# Single-residue replacements in a minibinder against immunity protein 51

The starting design was a helical minibinder of 93 residues, modelled against immunity protein 51 of a Bacteroidales polymorphic toxin system.

Target sequence: MKEETLSPFKLIQHSDSWSLILVTDDAALSLLALSPDELELDEDLEYGGYFWDALAQYHLHSGRVELEDEVGFDSESSMFCMYSSSESALRRFAESFKEACADPETLKEMLQGFGEYLDY

Starting design: SEEERRRKKKRRQGKPLMSQVRYLYGALFLAKEENPDSKEAAEIIERLNAELDVLEDKVKAAGKNPEKFRKDFEELEEKVEALLDRFMGGRTF

Co-folded model of the target and the binder:
């Protein structure tokens, strides 16, 4: 049940910390309330780990500032990764981030603002 | 492709050592998910996770000098890459 509420995110336990990962396949795109066509995004934009990293960074710094000091990012080209010493911080972030991505108006705002976090 | 694999690895090598350790944890987790019925994969992954836990603790404890564990990391990285070659078709992330 708990892992299903995180889907498609995965929570990985390390020795004394945690990672929240997302494999950036087509199933990950289902998190977005709007399709790529509806969003009119740059045709060259890849929906890889760095795309999700930038979107998550926007959400962190605009909506979840209280977590700024608890989490870090280690995303790869095809895998989003956020890490923390706190499992609950990652779960709370994932839940609110999923809710934000699932709301069309919030998603549009995020996509207008996330560009400063894109790392080509 | 092998060229894409090399490019991803070079980009990752520019990150802090701890970031590279975290990548290996992710790779092992995904290898387990892709091979749920393989007892052999599960046994290898369990051993490599245990080695990763030890390495992570050492790198964290090293403070400002984590690079002294670079060779330990490289040995473990090779084992993980071999696992990915065998059970994941050489997939990288």
């Amino acid at each position: 049940m708990k892992e299903e509420t995180l889907s498609p995110f995965k929570l990985i336990q390390h020795s004394d910390s945690w990672s929240l990962i997302l494999v950036t396949d087509d199933a990950a795109l289902s998190l977005l309330a709007l399709s790529p066509d509806e969003l009119e995004l740059d045709e060259d934009l890849e929906y890889g780990g760095y795309f999700w990293d930038a979107l998550a960074q926007y959400h962190l710094h605009s909506g979840r500032v209280e977590l700024e000091d608890e989490v870090g990012f280690d995303s790869e080209s095809s895998m989003f990764c956020m890490y923390s010493s706190s499992e609950s911080a990652l779960r709370r972030f994932a839940e609110s981030f999923k809710e934000a991505c699932a709301d069309p108006e919030t998603l549009k705002e995020m996509l207008q603002g996330f560009g400063e976090y894109l790392d080509y | 492709s092998e060229e894409e694999r090399r490019r991803k690895k070079k980009r990752r090598q520019g990150k802090p050592l701890m970031s590279q350790v975290r990548y290996l944890y992710g790779a092992l987790f995904l290898a387990k998910e892709e091979n749920p019925d393989s007892k052999e994969a599960a046994e290898i992954i369990e051993r490599l996770n245990a080695e990763l836990d030890v390495l992570e603790d050492k790198v964290k404890a090293a403070g400002k000098n984590p690079e002294k564990f670079r060779k330990d990391f490289e040995e473990l990285e090779e084992k993980v890459e071999a696992l990915l070659d065998r059970f994941m078709g050489g997939r990288t992330f």

The binder's second helix lay across the target's strands, with Phe29 and Leu30 against target Ile12, Ile21 and Val23. Its first helix and the following loop reached target Tyr50 and Glu76, while its third helix met the target's His14–Asp16 loop. All structures and effects on binding described here were computed predictions, not measurements.

Trial 1. Glu56→Lys was predicted to be strongly unfavorable for binding. Glu56, in the binder's third helix, had hydrogen-bonded to target His14 and Ser15 but lay near the like charge of Asp16. Lysine formed a salt bridge with Asp16 and hydrogen bonds along the same loop. However, binder Arg22 lost its packing on target His14, and binder Asp53 and Asp57 lost contacts with target Ser15. These neighboring losses may have outweighed the better charge pairing.

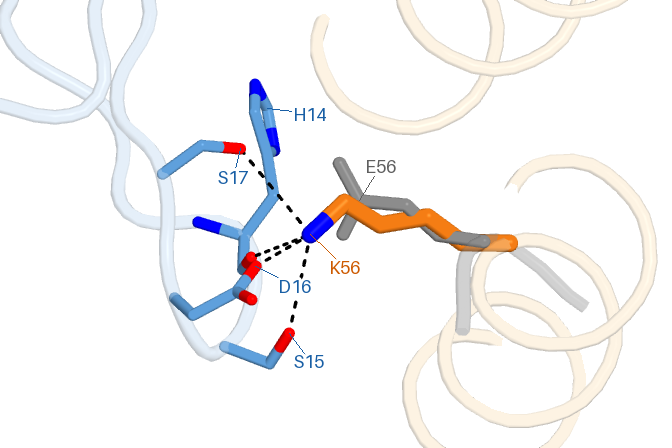
Binder Glu56→Lys beside target His14, Ser15, Asp16 and Ser17, with the old side chain in gray, the new one in orange and target residues in blue. Dashes in these pictures mark polar contacts in a single prediction; some don't hold up in repeat predictions, and the text doesn't count them.

Trial 2. The Tyr23→Phe variant had lower predicted affinity than the running best. Tyr23, in the second helix, had rested against target Glu76 and Met79, whereas phenylalanine retained only Glu76. The binder's terminal Phe93 also lost a backbone hydrogen bond with target Ser78. The hydroxyl had no hydrogen bond of its own to the target, but it may have helped position the ring against this loop.

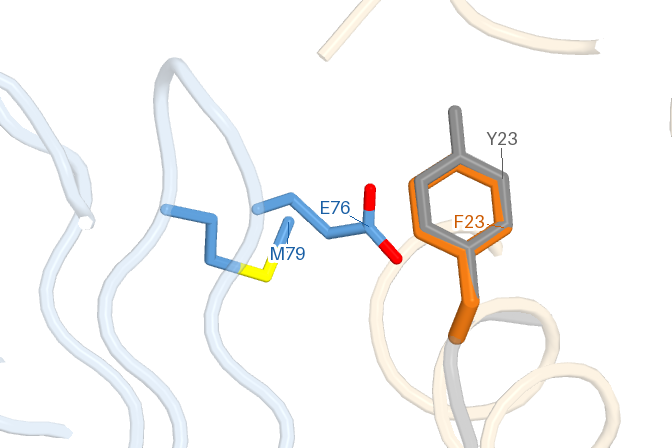
Binder Tyr23→Phe with target Glu76 and Met79.

Trial 3. Tyr25→Trp brought a decline in computed affinity. Tryptophan kept this second-helix position against target His14 and added a hydrogen bond to it. Despite some gains elsewhere, binder Arg22 and Glu56 no longer packed on His14, and binder Asp53 no longer packed on target Ser15. The larger ring may have crowded a site shared by several side chains.

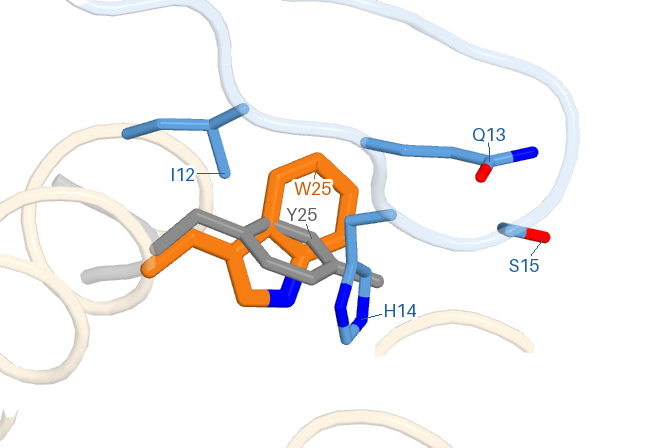
Binder Tyr25→Trp beside target Ile12, Gln13, His14 and Ser15.

Trial 4. Introduced into the running best, Tyr25→Arg tightened predicted binding. Tyrosine had touched only target His14, whereas arginine lay against both His14 and Ile12, probably because its long, flexible chain could span the two. Binder Lys15 gained a hydrogen bond to the backbone of target Asp74, and binder Asp57 no longer sat close to the like charge of target Asp16, although the third helix lost a hydrogen bond to His14. The replacement was carried forward.

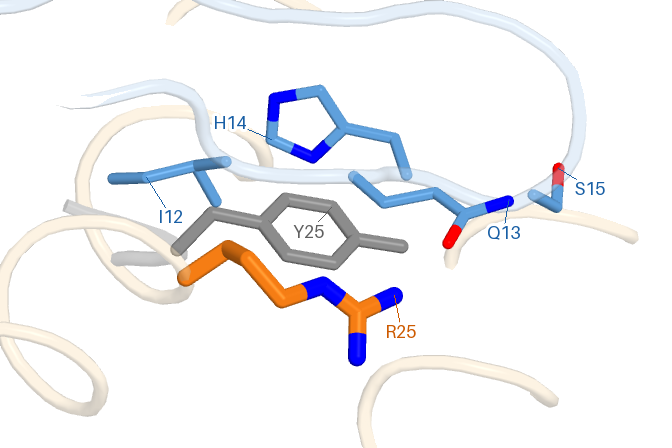
Binder Tyr25→Arg beside target Ile12, Gln13, His14 and Ser15.

Trial 5. Phe29→Tyr had essentially no predicted effect on binding. Both rings packed from the second helix onto target Lys10 and Ile12. The added hydroxyl found no partner on the target and appeared to be merely tolerated. Phe29 was retained.

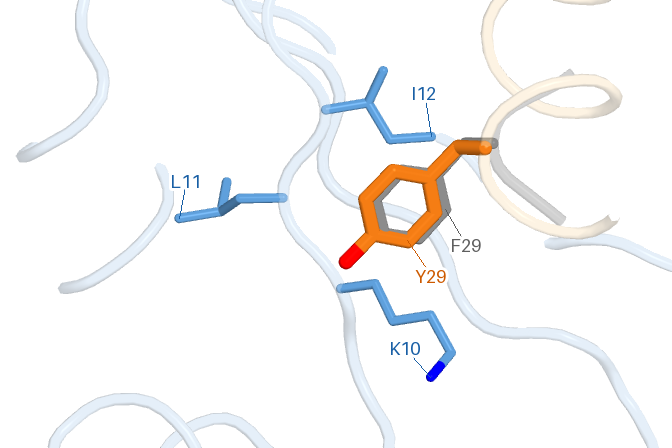
Binder Phe29→Tyr over target Lys10, Leu11 and Ile12.

Trial 6. For the Glu56→Asn variant, modelled affinity was lower than for the running best. Asparagine removed the negative charge near target Asp16 and kept a hydrogen bond to Ser15, but gave up glutamate's packing on Ser15 and its bond to that residue's backbone. Binder Arg25 also lost contact with target Ile12. Neutralizing position 56 was apparently insufficient when the shorter side chain covered less of the loop.

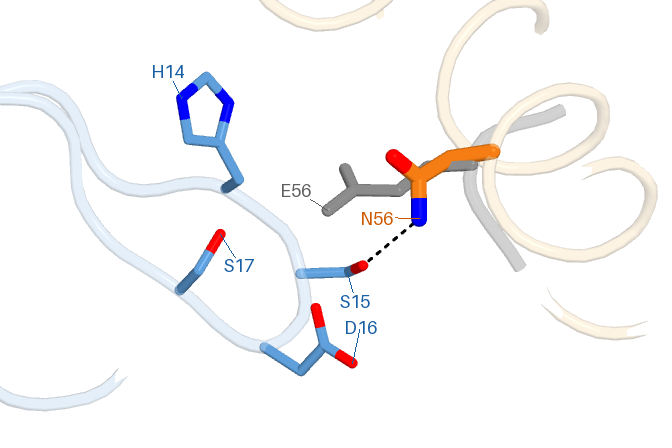
Binder Glu56→Asn beside target His14, Ser15, Asp16 and Ser17.

Trial 7. With Glu33→Tyr, predicted affinity fell below that of the running best. Glu33, late in the second helix, had both packed against target Lys10 and formed a salt bridge with it. Tyrosine preserved only the packing, which suggested that the charge pair was the valuable part of this contact.

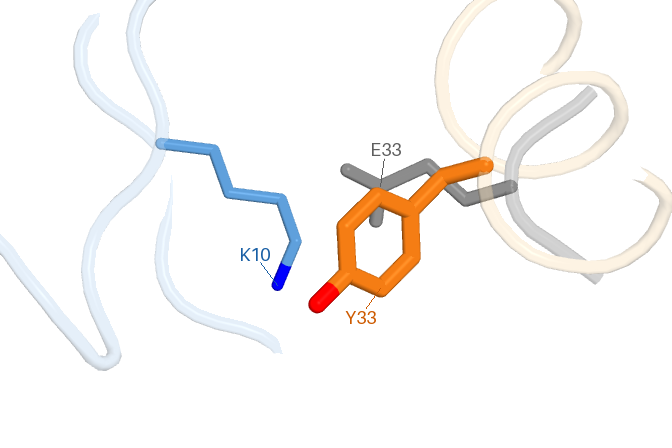
Binder Glu33→Tyr with target Lys10.

Trial 8. In the running best, Tyr23→Asn loosened modelled binding. Asparagine still touched target Glu76 and Met79, and it added hydrogen bonds to Glu76 and the Asp74 backbone. Three salt bridges disappeared, however: those from binder Arg12 and Lys15 to target Glu76, and one from binder Arg11 to target Asp119. The new hydrogen bonds probably did not compensate for these charge pairs.

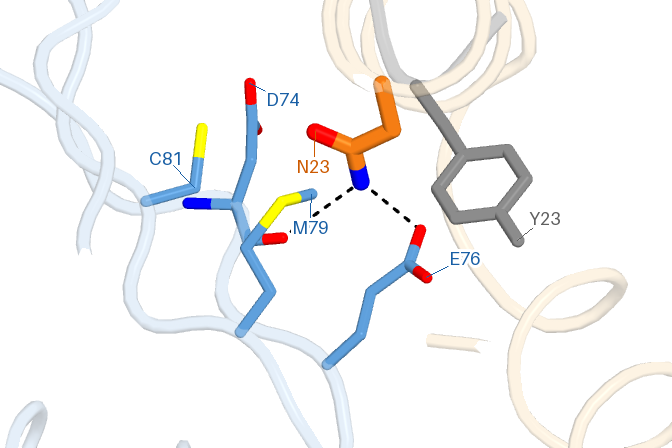
Binder Tyr23→Asn among target Asp74, Glu76, Met79 and Cys81.

Trial 9. Glu56→Tyr was predicted to be favorable for binding. Glutamate's contacts in the running best had centered on target Ser15, with a like charge nearby at Asp16. Tyrosine packed on His14 and Ser15 and hydrogen-bonded to Asp16 and Ser17, while binder Ser19 gained packing on target Asp74. A neutral ring with a polar tip seemed to suit this loop, removing the repulsion as lysine and asparagine had, but without their losses at neighboring binder residues. Tyr56 joined Arg25 in the running best.

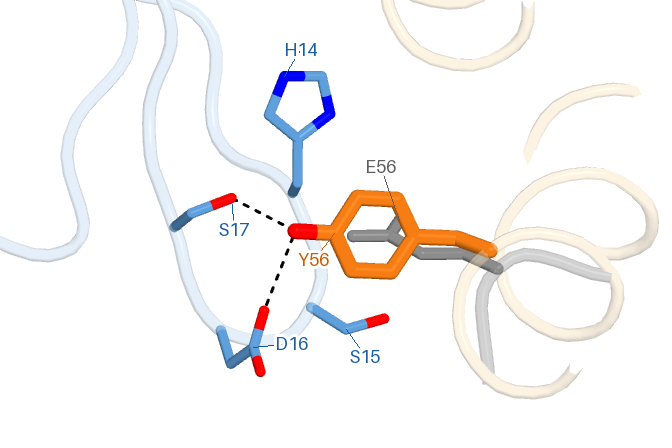
Binder Glu56→Tyr beside target His14, Ser15, Asp16 and Ser17.

Trial 10. The Arg25→Tyr variant, which restored the original residue, had lower computed affinity than the running best. Tyrosine again touched target His14 without reaching Ile12. Binder Lys15 and Ser19 lost contacts with target Asp74, and binder Arg22 lost its packing on His14. The predicted advantage of arginine therefore persisted with Tyr56 present.

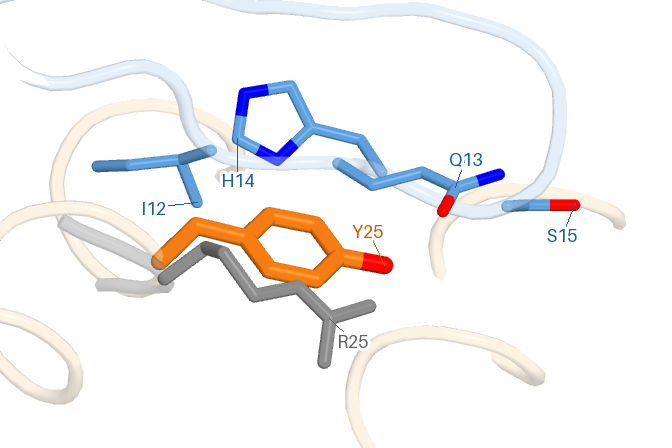
Binder Arg25→Tyr beside target Ile12, Gln13, His14 and Ser15.

Trial 11. Phe29→Leu caused a large decline in predicted affinity. Leucine still contacted target Lys10 and Ile12, and the only loss elsewhere was the packing of binder Phe93 on target Val23. The contacts did not readily explain so large an effect. Since tyrosine had been tolerated, the site may require the broad, flat surface of an aromatic ring.

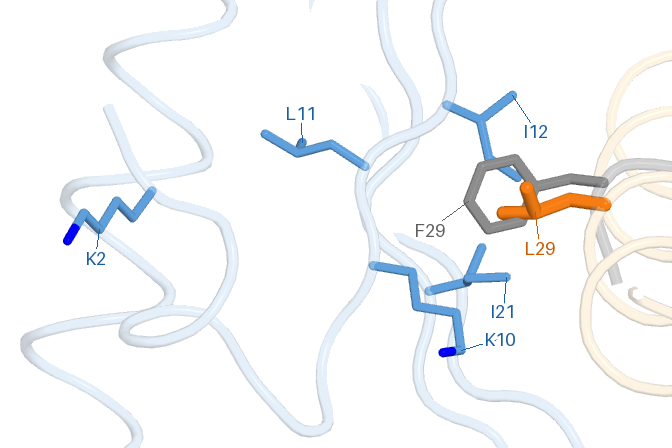
Binder Phe29→Leu with target Lys2, Lys10, Leu11, Ile12 and Ile21.

Trial 12. Placed in the running best, Glu33→Arg greatly weakened predicted binding. The variant could not be positioned reliably on the target, so its contacts could not be assessed. Arginine would put a positive charge where glutamate had paired with target Lys10. Repulsion was a plausible cause, consistent with the milder penalty for neutral tyrosine.

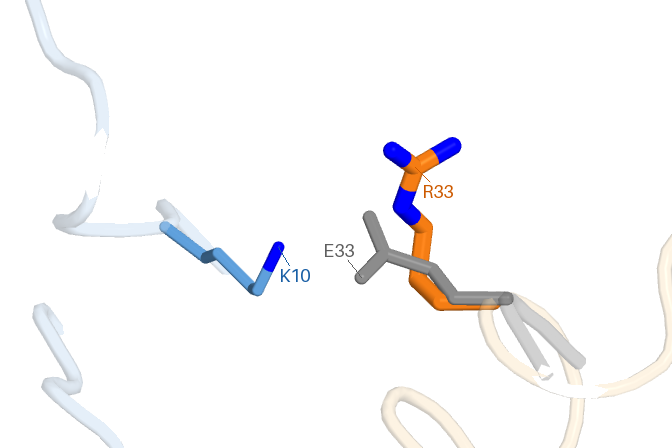
Binder Glu33→Arg near target Lys10, with the variant superimposed on the earlier design's pose.

Trial 13. Arg12→Met was highly unfavorable for binding in the prediction. Methionine preserved this first-helix position's packing on target Glu76 but could not replace the salt bridge. Binder Lys8 also lost its contact with target Ser77, and binder Arg11 lost both its hydrogen bond to target Tyr50 and its packing there. The Arg12 charge pair may thus have held the whole first helix against the target.

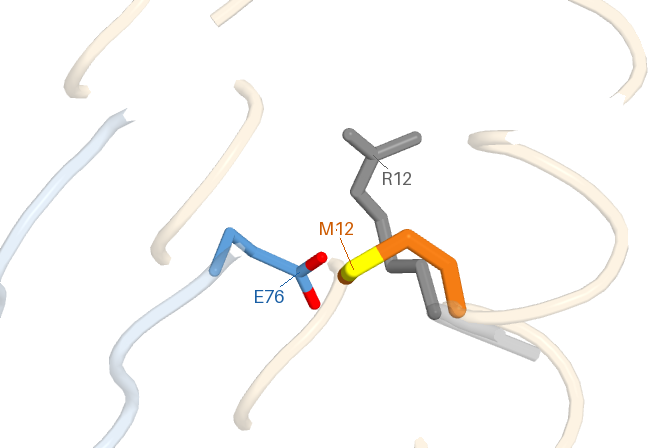
Binder Arg12→Met with target Glu76.

Trial 14. Modelled affinity was lower for the Arg25→Val variant than for the running best. The short, branched valine touched target His14 but not Ile12, and binder Ser19 lost its packing on target Asp74. Like tyrosine and tryptophan, valine did not span both target residues, pointing to reach rather than hydrophobicity as the useful property here.

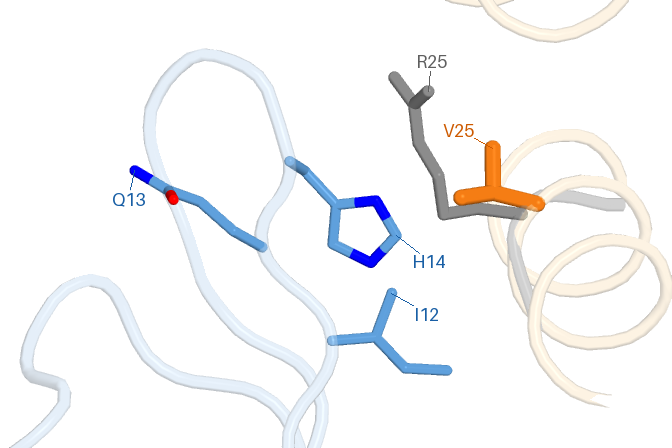
Binder Arg25→Val beside target Ile12, Gln13 and His14.

Trial 15. Leu30→Phe reduced expected affinity relative to the running best. Leu30, in the second helix, had fitted against target Lys10, Ile21 and Val23, whereas phenylalanine touched only Val23. Binder Tyr23 lost its packing on target Met79, as did binder Glu33 on target Lys10. The rigid ring was probably too bulky for this patch.

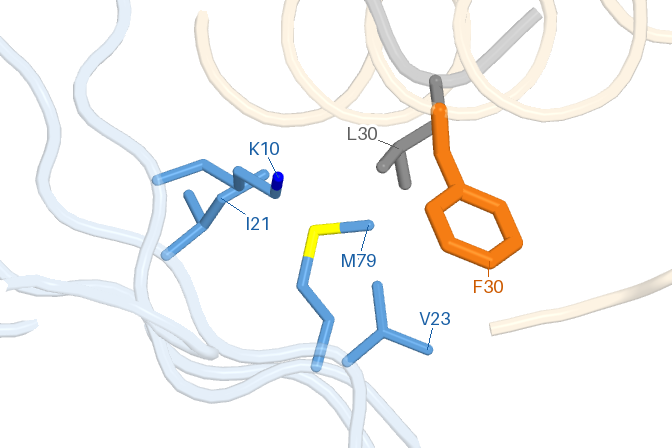
Binder Leu30→Phe among target Lys10, Ile21, Val23 and Met79.

Trial 16. Introducing Asp57→Glu left predicted binding about the same. Both acidic residues hydrogen-bonded from the third helix to target Ser15, so the extra methylene group appeared to be accommodated without benefit. Asp57 was retained.

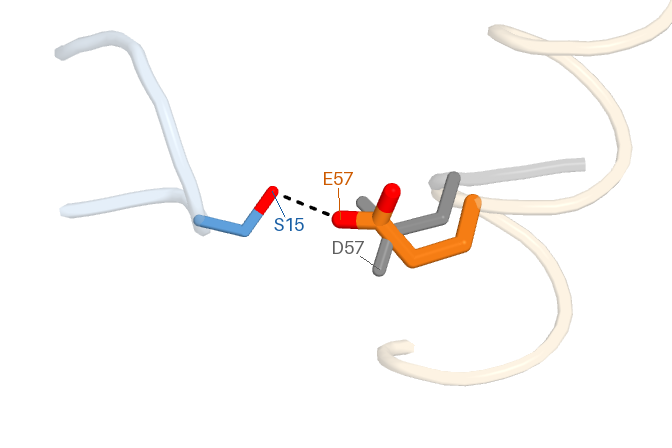
Binder Asp57→Glu with target Ser15.

The best design overall carried two replacements, Tyr25→Arg and Glu56→Tyr. It was predicted to bind far better than the starting design, and its interface was modelled with confidence.

Final design: SEEERRRKKKRRQGKPLMSQVRYLRGALFLAKEENPDSKEAAEIIERLNAELDVLYDKVKAAGKNPEKFRKDFEELEEKVEALLDRFMGGRTF

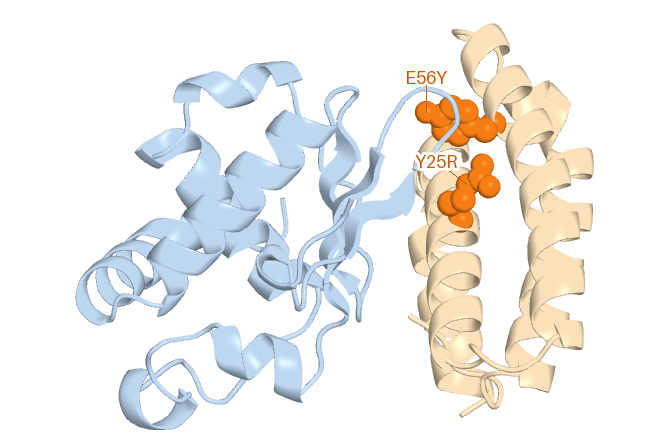
The final complex, with the target in pale blue, the binder in pale orange and the side chains that differ from the start as orange spheres.

Against the target's strands, the predictions favored an aromatic ring at binder position 29 and leucine at position 30; leucine at 29 and phenylalanine at 30 were both penalized. Around the target's His14 loop, they favored a long arginine at binder position 25, reaching Ile12 as well, and tyrosine at position 56, spanning His14 to Ser17. Either acidic residue served at binder position 57.

Elsewhere, the predictions favored complementary charges: binder Glu33 against target Lys10, and binder Arg12 against target Glu76, with Tyr23 packed on Glu76 and Met79. Binder Lys15, Arg22 and Lys60 formed further salt bridges with target Glu76, Asp74 and Asp16, respectively, but were never varied. The changes to avoid, on these predictions, were removing or reversing the charges at binder positions 12 and 33, and gaining a local hydrogen bond or salt bridge at the expense of neighboring contacts.